# Mutating a nanobody against adenosylcobinamide kinase

The target is adenosylcobinamide kinase: MKVLVTGGVRSGKSMHAEALLAPYDEVTYVAPGPVRDDADWAARVAAHQARRPVSWTTLETGDLVHALRRPGPVLVDCLGTWLTRFVDDAAMWDARVEDVGAYVEEEVDAAVRSMGDDVVLVTNEVGFGVVPEHRSGRVFRDLLGTVNQRFAAACDEVHLVVAGRVLKL

The starting nanobody, numbered sequentially along its chain: QWQLVESGGGLVQAGGSLRLSCTASGFTFSEHNMGWYRQTAGNEREWVAFIIPEGFTLYADSVKGRFTISRDNAKNTVYLQMNSLKPEDTAVYYCAAINLARSRNSWGQGTPVTVSS

Computed backbone of the complex, before any changes:
């Protein structure tokens, strides 16, 4: 089963996504975002890992296509941090939105084709909040909306998490 | 060791053409997104063109219609054909291989291009 889990910051979406895959002994947990080199970040990463079963494998990578081809269940947390890393790595924040969008969509389409049977994708909900003042924030919001729609179309279910409550869409 | 070596830069008059080459070694070239970037003194590198393994290409608006990116997987080489060159195309041109797995791009040393008026 392929599930997209969306919601706001601190909504409980990561815990819900982990619970969906808790029955499996072996899950690949994909952390696709930027890696920071500071003690606060290291402590948060360690605390996050300590909450997951020791049998789960953590894979820190921005290569969603490769990660999604792995055998067994895959949990990606999250598509928002993946998108930041993907655009940063290409140095395309100042490119035209259409060009960045085309590049992102090509990678998303390849990732969708690589999804196995049991996939949970965590993302942030966009479009209900205040429009960001800075261009890079507006570009990010628009790109993530597209990413979410493309992945949602390939999933069996979309779950919205609000204040720890789950709405199946 | 990932290595990228650019060549083909030089001095050219406005309206002229150059073809840049970038030869790669030490990785599976055919599986990587490849790009060209350029940099003028005191500025950040600017994206110019991309090509992905499946052949999809993208261009910055400033070069669209004038530049063509291509790849030859048998030669582990990516090309940038630059036509109708303008003085504002003057820069050091860098080839990049994007490493999505490790969040590290591999860069060449750069090849200078000067377009005279």
């Amino acid at each position: 089963m392929k599930v997209l889990v969306t919601g706001g910051v601190r909504s409980g979406k990561s815990m819900h996504a982990e619970a969906l895959l808790a029955p499996y002994d072996e899950v690949t947990y994909v952390a696709p975002g930027p890696v920071r080199d500071d003690a606060d970040w290291a402590a948060r990463v360690a605390a996050h890992q300590a909450r997951r079963p020791v049998s789960w494998t953590t894979l820190e990578t921005g290569d969603l296509v490769h990660a999604l081809r792995r055998p067994g269940p895959v949990l990606v947390d999250c598509l928002g941090t993946w998108l930041t890393r993907f655009v940063d790595d290409a140095a395309m924040w100042d490119a035209r939105v259409e060009d960045v969008g085309a590049y992102v969509e090509e990678e998303v389409d390849a990732a969708v084709r690589s999804m196995g049977d049991d996939v949970v994708l965590v993302t942030n909900e966009v479009g209900f909040g205040v429009v960001p003042e800075h261009r890079s924030g507006r570009v990010f919001r628009d790109l993530l909306g597209t990413v979410n729609q493309r992945f949602a179309a390939a999933c069996d279910e979309v779950h919205l998490v609000v204040a720890g409550r789950v709405l199946k869409l | 060791q990932w290595q990228l070596v650019e060549s083909g830069g030089g001095l050219v008059q406005a309206g002229g053409s150059l073809r840049l080459s970038c030869t790669a070694s030490g990785f599976t070239f055919s599986e990587h997104n490849m790009g060209w970037y350029r940099q003028t003194a005191g500025n950040e590198r600017e994206w110019v063109a991309f090509i992905i393994p499946e052949g999809f290409t993208l261009y910055a608006d400033s070069v669209k219609g004038r530049f063509t990116i291509s790849r030859d997987n048998a030669k582990n080489t990516v090309y940038l054909q630059m036509n109708s060159l303008k003085p504002e195309d003057t820069a050091v041109y860098y080839c990049a291989a994007i490493n999505l797995a490790r969040s590290r791009n591999s860069w060449g040393q750069g090849t200078p291009v000067t377009v005279s008026s």

Every structure and binding outcome here is a computational prediction, not a measurement.

## Phe56Trp

Does the Phe56Trp candidate gain or lose predicted affinity compared with the starting nanobody?

Result: It gains a great deal of predicted affinity. In CDR2, Phe56 rests against Ala102 and Glu106 on a target helix. Tryptophan keeps those contacts and reaches target Tyr103, while binder Leu58 picks up target Asp99 and Ala102. The larger ring probably covers the helix more fully. This candidate becomes the parent sequence, the base for further mutation.

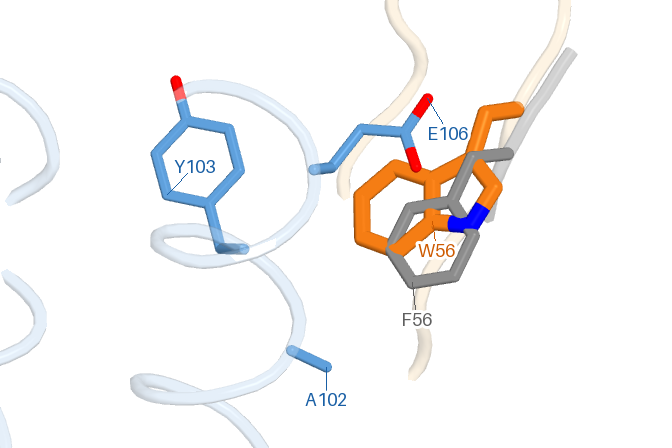
Phe56Trp, with the old side chain gray, the new one orange, and target Ala102, Tyr103 and Glu106 blue. Dashes in these pictures mark polar contacts in a single prediction; a bond that most other predictions lack is treated as absent in the text.

## Asn99Asp

Is predicted binding preserved, improved or reduced following Asn99Asp?

Result: Preserved, in the prediction. This CDR3 residue only grazes target Asp89 in either form, which may be why the added charge matters little. The parent sequence keeps Asn99.

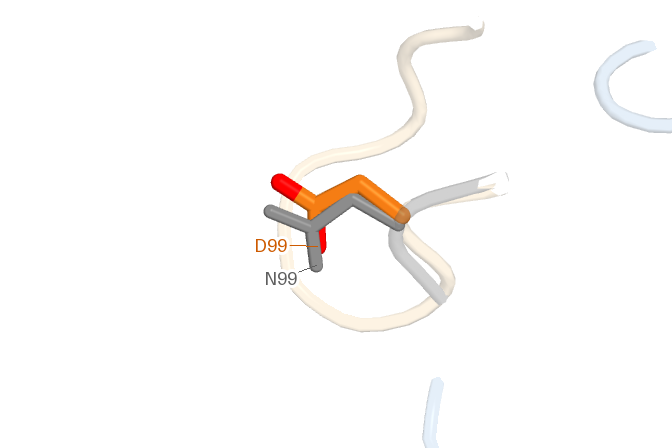
Asn99Asp, with no target residue near enough to draw.

## Ser103Asn

Would Ser103Asn strengthen the nanobody's modelled grip?

Result: No, it greatly weakens the modelled grip. Ser103 in CDR3 lies against target Arg85 and hydrogen-bonds to it. With asparagine, no reliable binding arrangement emerges, so the new contacts are unknown. The longer amide may not fit where a small hydroxyl does. Ser103 stays.

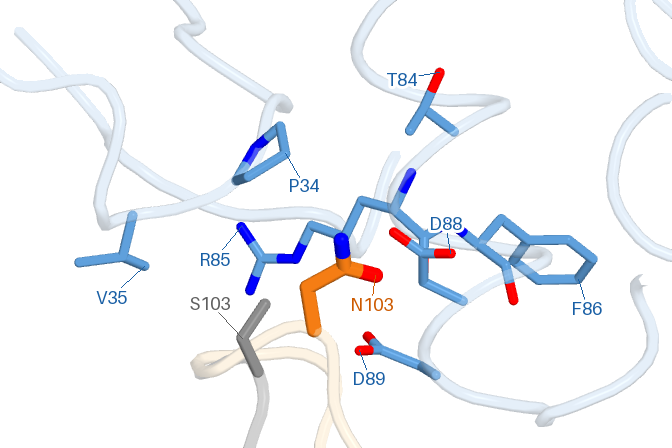
Ser103Asn overlaid on the parent's pose, near target residues including Arg85, Phe86 and Asp89.

## Leu100Gln

So if we introduce Leu100Gln, does predicted binding go down?

Result: Yes, predicted binding drops sharply. Leu100 in CDR3 nestles against target Asp63 and Phe86, and its backbone hydrogen-bonds to target Gly62 and Arg85. The glutamine candidate cannot be placed with confidence. A polar amide is probably a poor substitute for leucine beside an aromatic ring, and the mutation is dropped.

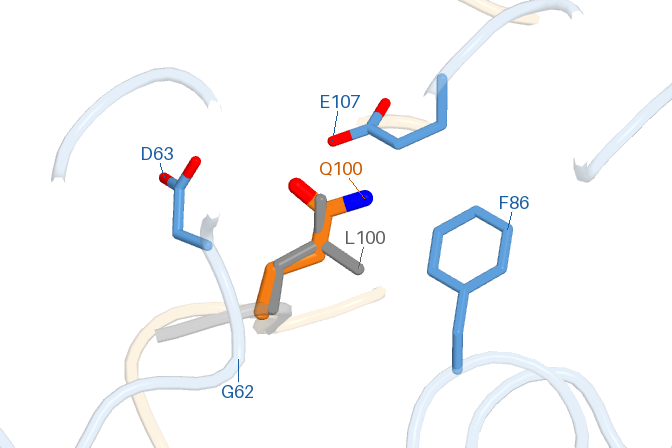
Leu100Gln with target Gly62, Asp63, Phe86 and Glu107.

## Phe50Tyr

Does the Phe50Tyr candidate gain or lose computed affinity relative to the parent sequence?

Result: It loses computed affinity by a wide margin. Phe50 in CDR2 sits on a largely nonpolar patch formed by target Ala90, Met92 and Tyr103. Tyrosine adds only a hydroxyl, yet the complex becomes uncertain, suggesting that the patch lacks room or a partner for that group. Phe50 remains.

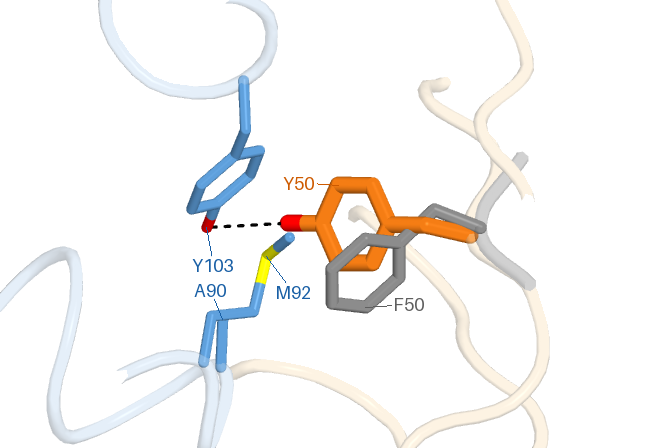
Phe50Tyr with target Ala90, Met92 and Tyr103.

## Glu54Ser and Tyr59His

Is predicted binding preserved, improved or reduced when Glu54Ser and Tyr59His come together?

Result: Predicted binding is improved. Direct contacts at these CDR2 positions do not explain why: position 54 makes no lasting contact before or after, and position 59 only brushes target Asp99 in both forms. Elsewhere, binder Asp61 loses a close approach to the similarly charged target Asp99, while binder Ile98 loses its packing against target Ala90.

This candidate alone cannot tell us which mutation matters. Both enter the parent sequence.

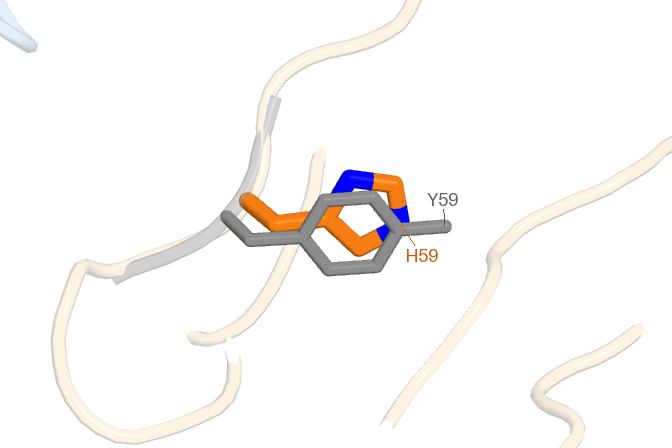
Tyr59His, with no target residue close enough to show.

## His59Tyr

Would restoring tyrosine through His59Tyr strengthen the predicted grip?

Result: No, predicted binding stays roughly where it was. Either ring makes only glancing contact with target Asp99. Because Ser54 is still present, this points to Glu54Ser as the source of the preceding gain. Removing a negative charge near an acidic target surface might help, though no contact confirms it. The parent sequence keeps His59.

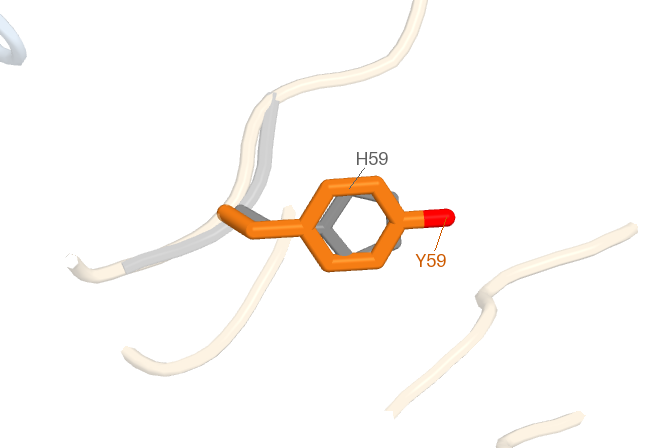
His59Tyr, with no target residue within drawing range.

## Phe50Ser

If we introduce Phe50Ser, does modelled binding go down?

Result: Yes, modelled binding falls steeply. Serine removes the ring that covers target Ala90, Met92 and Tyr103, and no dependable complex is predicted. Taken with Phe50Tyr, this suggests that the patch needs a side chain both large and nonpolar. Phe50 is retained.

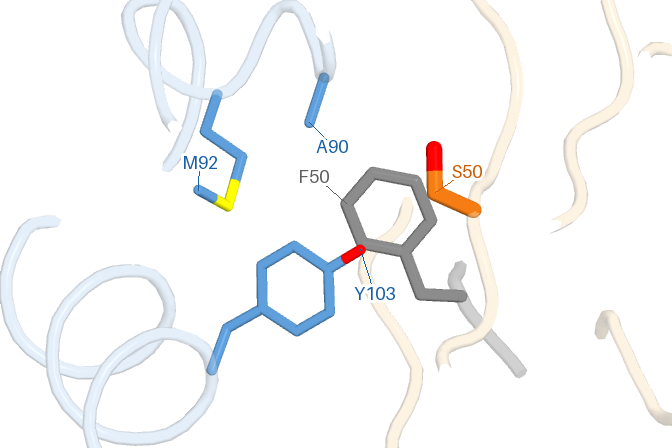
Phe50Ser with target Ala90, Met92 and Tyr103.

## Asn105Thr

Does the Asn105Thr candidate gain or lose predicted affinity?

Result: It gains predicted affinity. Asn105 in CDR3 leans on target Asp89 and hydrogen-bonds to its backbone. Threonine keeps the bond without the packing, and binder Ile98 regains its contact with target Ala90. The shorter, branched side chain may let CDR3 settle more snugly. Thr105 joins the parent sequence.

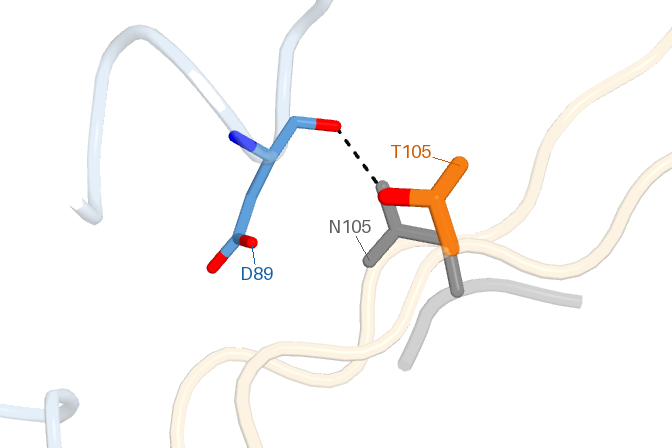
Asn105Thr with target Asp89.

## Ile98Ala

Is computed binding preserved, improved or reduced following Ile98Ala?

Result: Computed binding is greatly reduced. Ile98 in CDR3 presses against target Asp89 and Ala90, whereas the alanine candidate has no trustworthy placement. A lone methyl group probably cannot fill the space that isoleucine occupies. Ile98 stays.

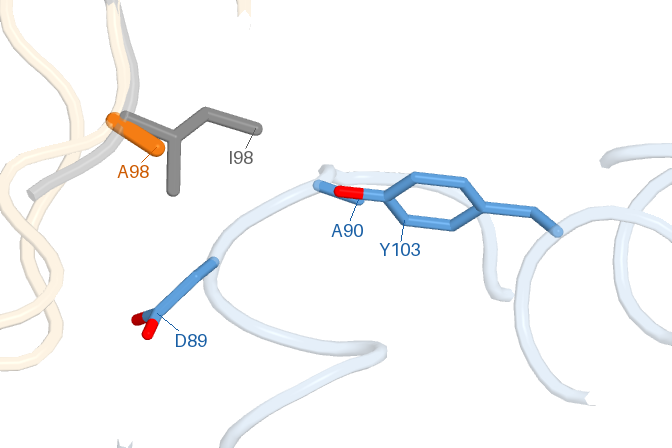
Ile98Ala overlaid on the parent's pose, with target Asp89, Ala90 and Tyr103.

## Asn33Lys

Would Asn33Lys strengthen the predicted hold on the target?

Result: No, it severely weakens the predicted hold. Asn33 in CDR1 hydrogen-bonds to target Tyr103. Lysine also makes that bond, lies against the same tyrosine and adds a salt bridge to target Glu107, so the contacts do not explain the loss. Perhaps stripping water from the charged group costs more than the bridge repays. Asn33 is kept.

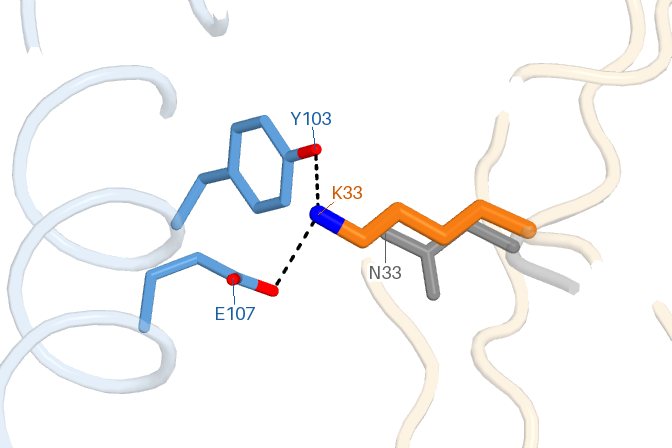
Asn33Lys with target Tyr103 and Glu107.

## Trp56Tyr

So if we introduce Trp56Tyr, does expected binding go down?

Result: Yes, expected binding drops a long way. Trp56 spans target Ala102, Tyr103 and Glu106, but tyrosine holds only Glu106, and binder Leu58 loses its contact with target Asp99. Like phenylalanine, tyrosine seems too small to cover this stretch of helix. The parent sequence retains Trp56.

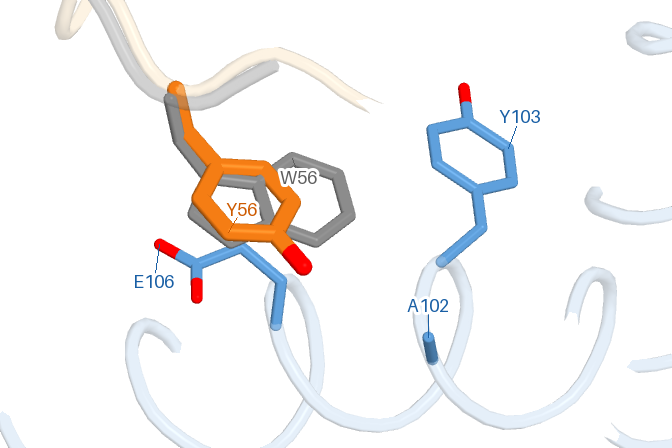
Trp56Tyr with target Ala102, Tyr103 and Glu106.

## Ile98His

Does the Ile98His candidate gain or lose modelled affinity against the parent sequence?

Result: It loses modelled affinity. Isoleucine's close fit against target Asp89 and Ala90 gives way to faint contacts with those residues and target Tyr103. The loss is milder than with alanine, so bulk may help, but a flat, polar ring appears less suitable than a branched hydrocarbon. Ile98 remains.

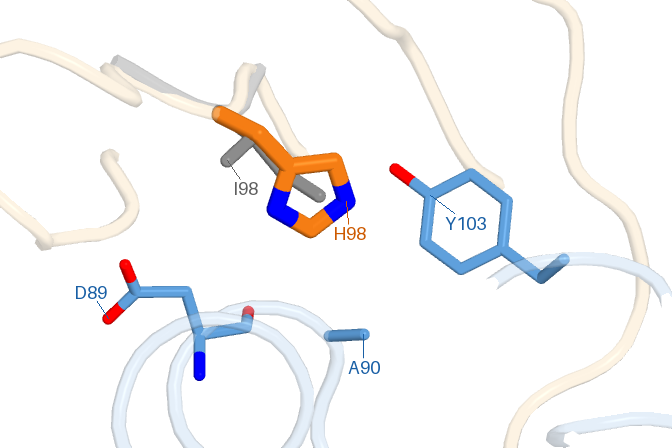
Ile98His with target Asp89, Ala90 and Tyr103.

## Leu100Gly

Is predicted binding preserved, improved or reduced following Leu100Gly?

Result: Predicted binding is heavily reduced. Glycine only skims target Thr61, Gly62 and Asp63, giving up leucine's backbone hydrogen bond to Gly62 and its packing against Asp63 and Phe86. Binder Ile98 also loses target Ala90, and binder Asp61 nears the like charge of target Asp99. A new backbone hydrogen bond from binder Arg102 to target Arg85 does not make up the difference.

Leucine probably anchors the loop, while flexible glycine lets it drift. The mutation is not kept.

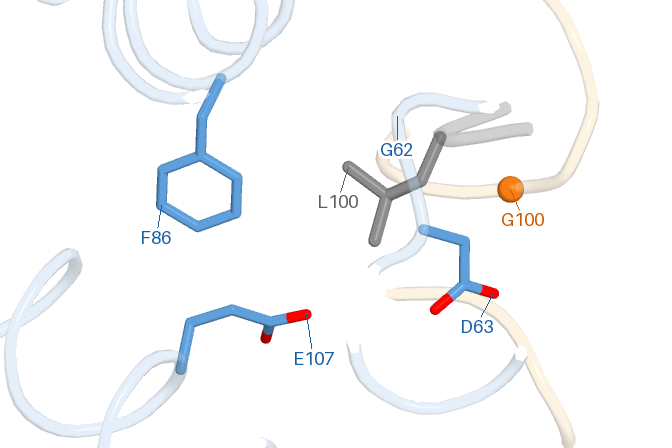
Leu100Gly with target Gly62, Asp63, Phe86 and Glu107.

## Arg102Glu

Would Arg102Glu strengthen the computed grip?

Result: No, computed binding stays about the same. Arg102 in CDR3 scarcely meets target Arg85. Glutamate could in principle pair with that arginine, but it forms no persistent target contact. The parent sequence is unchanged.

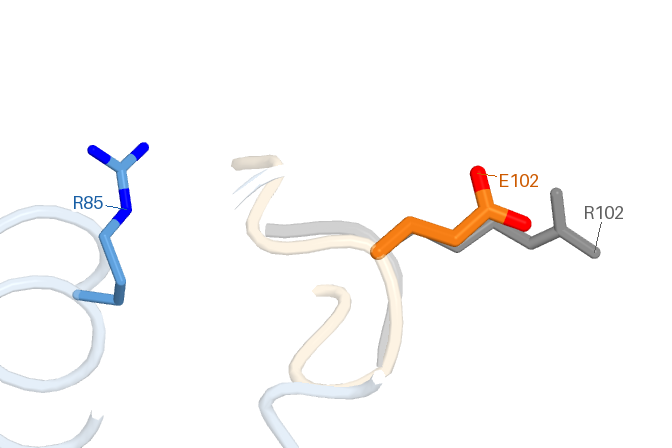
Arg102Glu with target Arg85.

## Trp56Lys

If we introduce Trp56Lys, does predicted binding go down?

Result: Yes, predicted binding drops greatly. Lysine stays against target Glu106 and forms a salt bridge with it, but loses target Ala102 and Tyr103. Binder Tyr37 also loses its packing against target Ala90, and binder Asp61 approaches the like charge of target Asp99. A charge pair apparently cannot replace tryptophan's broad surface, and Trp56 stays.

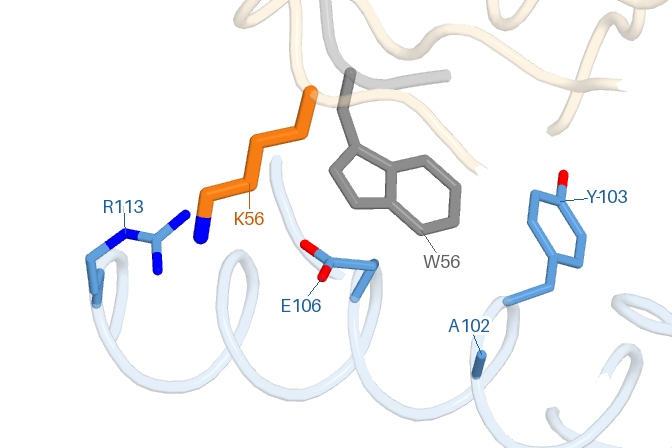
Trp56Lys with target Ala102, Tyr103, Glu106 and Arg113.

## Arg102Thr

Does the Arg102Thr candidate gain or lose predicted affinity?

Result: Neither; predicted affinity is conserved. Threonine, like arginine, only grazes target Arg85. Together with the glutamate candidate, this suggests that the side chain here contributes little. The parent sequence keeps Arg102.

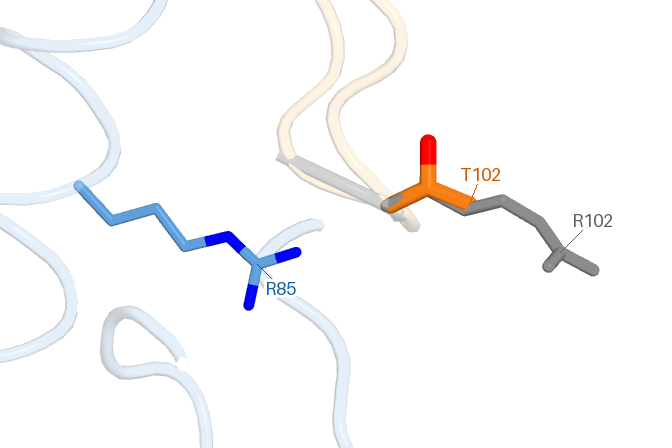
Arg102Thr with target Arg85.

## Leu100Tyr and Arg102Lys

Is modelled binding preserved, improved or reduced following Leu100Tyr together with Arg102Lys?

Result: Modelled binding is reduced. Tyr100 keeps leucine's contacts with target Gly62, Asp63 and Phe86, reaches target Asp89, and adds hydrogen bonds to target Tyr103 and, through its backbone, Arg85. Lys102, like arginine, has only marginal contact with target Arg85.

These contacts do not account for the loss. The tolerance of position 102 casts suspicion on the bulkier tyrosine, but neither mutation is tested alone, and neither is carried forward.

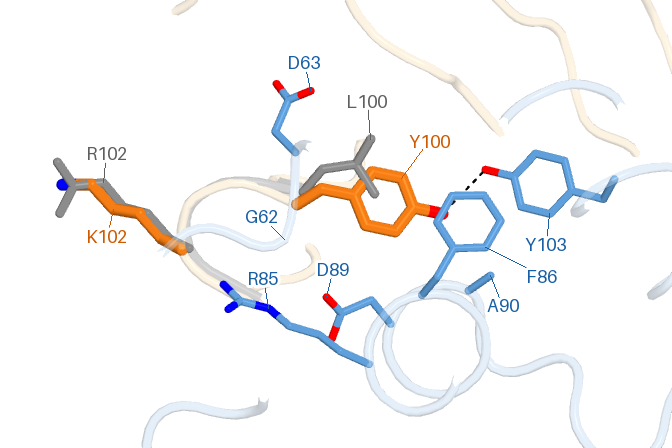
Leu100Tyr and Arg102Lys with target residues including Gly62, Asp63, Arg85, Phe86, Asp89 and Tyr103.

## The resulting design and what the target wants

The best design overall carries Glu54Ser, Phe56Trp, Tyr59His and Asn105Thr. It is predicted to bind far better than the starting nanobody, with a confidently modelled interface.

Its sequence is: QWQLVESGGGLVQAGGSLRLSCTASGFTFSEHNMGWYRQTAGNEREWVAFIIPSGWTLHADSVKGRFTISRDNAKNTVYLQMNSLKPEDTAVYYCAAINLARSRTSWGQGTPVTVSS

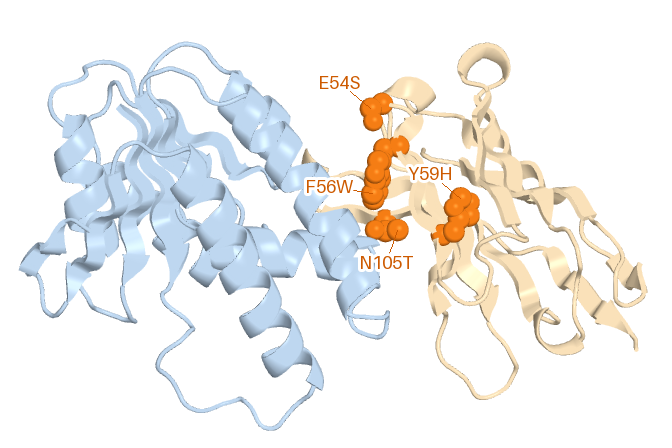
The whole final complex, with the target pale blue, the binder pale orange and the side chains that differ from the start as orange spheres.

The predictions favor an interface built on well-fitted, largely nonpolar side chains. In CDR2, that means tryptophan at 56 across target Ala102, Tyr103 and Glu106, and phenylalanine at 50 over target Ala90, Met92 and Tyr103. In CDR3, it means isoleucine at 98 against target Asp89 and Ala90, and leucine at 100 against target Asp63 and Phe86.

Around these, they favor compact hydrogen-bonding residues: binder Asn33 for target Tyr103, binder Ser103 for target Arg85 and Asp89, and binder Thr105 for the backbone of target Asp89. Serine appears preferable to glutamate at binder position 54, while positions 59, 99 and 102 tolerate the single substitutions tried. Binder Tyr37, Trp47, Ile52 and Leu58 also meet the target, and binder Asp61 forms a salt bridge with target Arg96, but no mutation tests their importance.

The predictions argue against shrinking the nonpolar anchors, making them more polar, or enlarging binder Ser103 to asparagine. They also disfavor lysine at binder position 33 or 56, even though it finds a salt bridge in each place.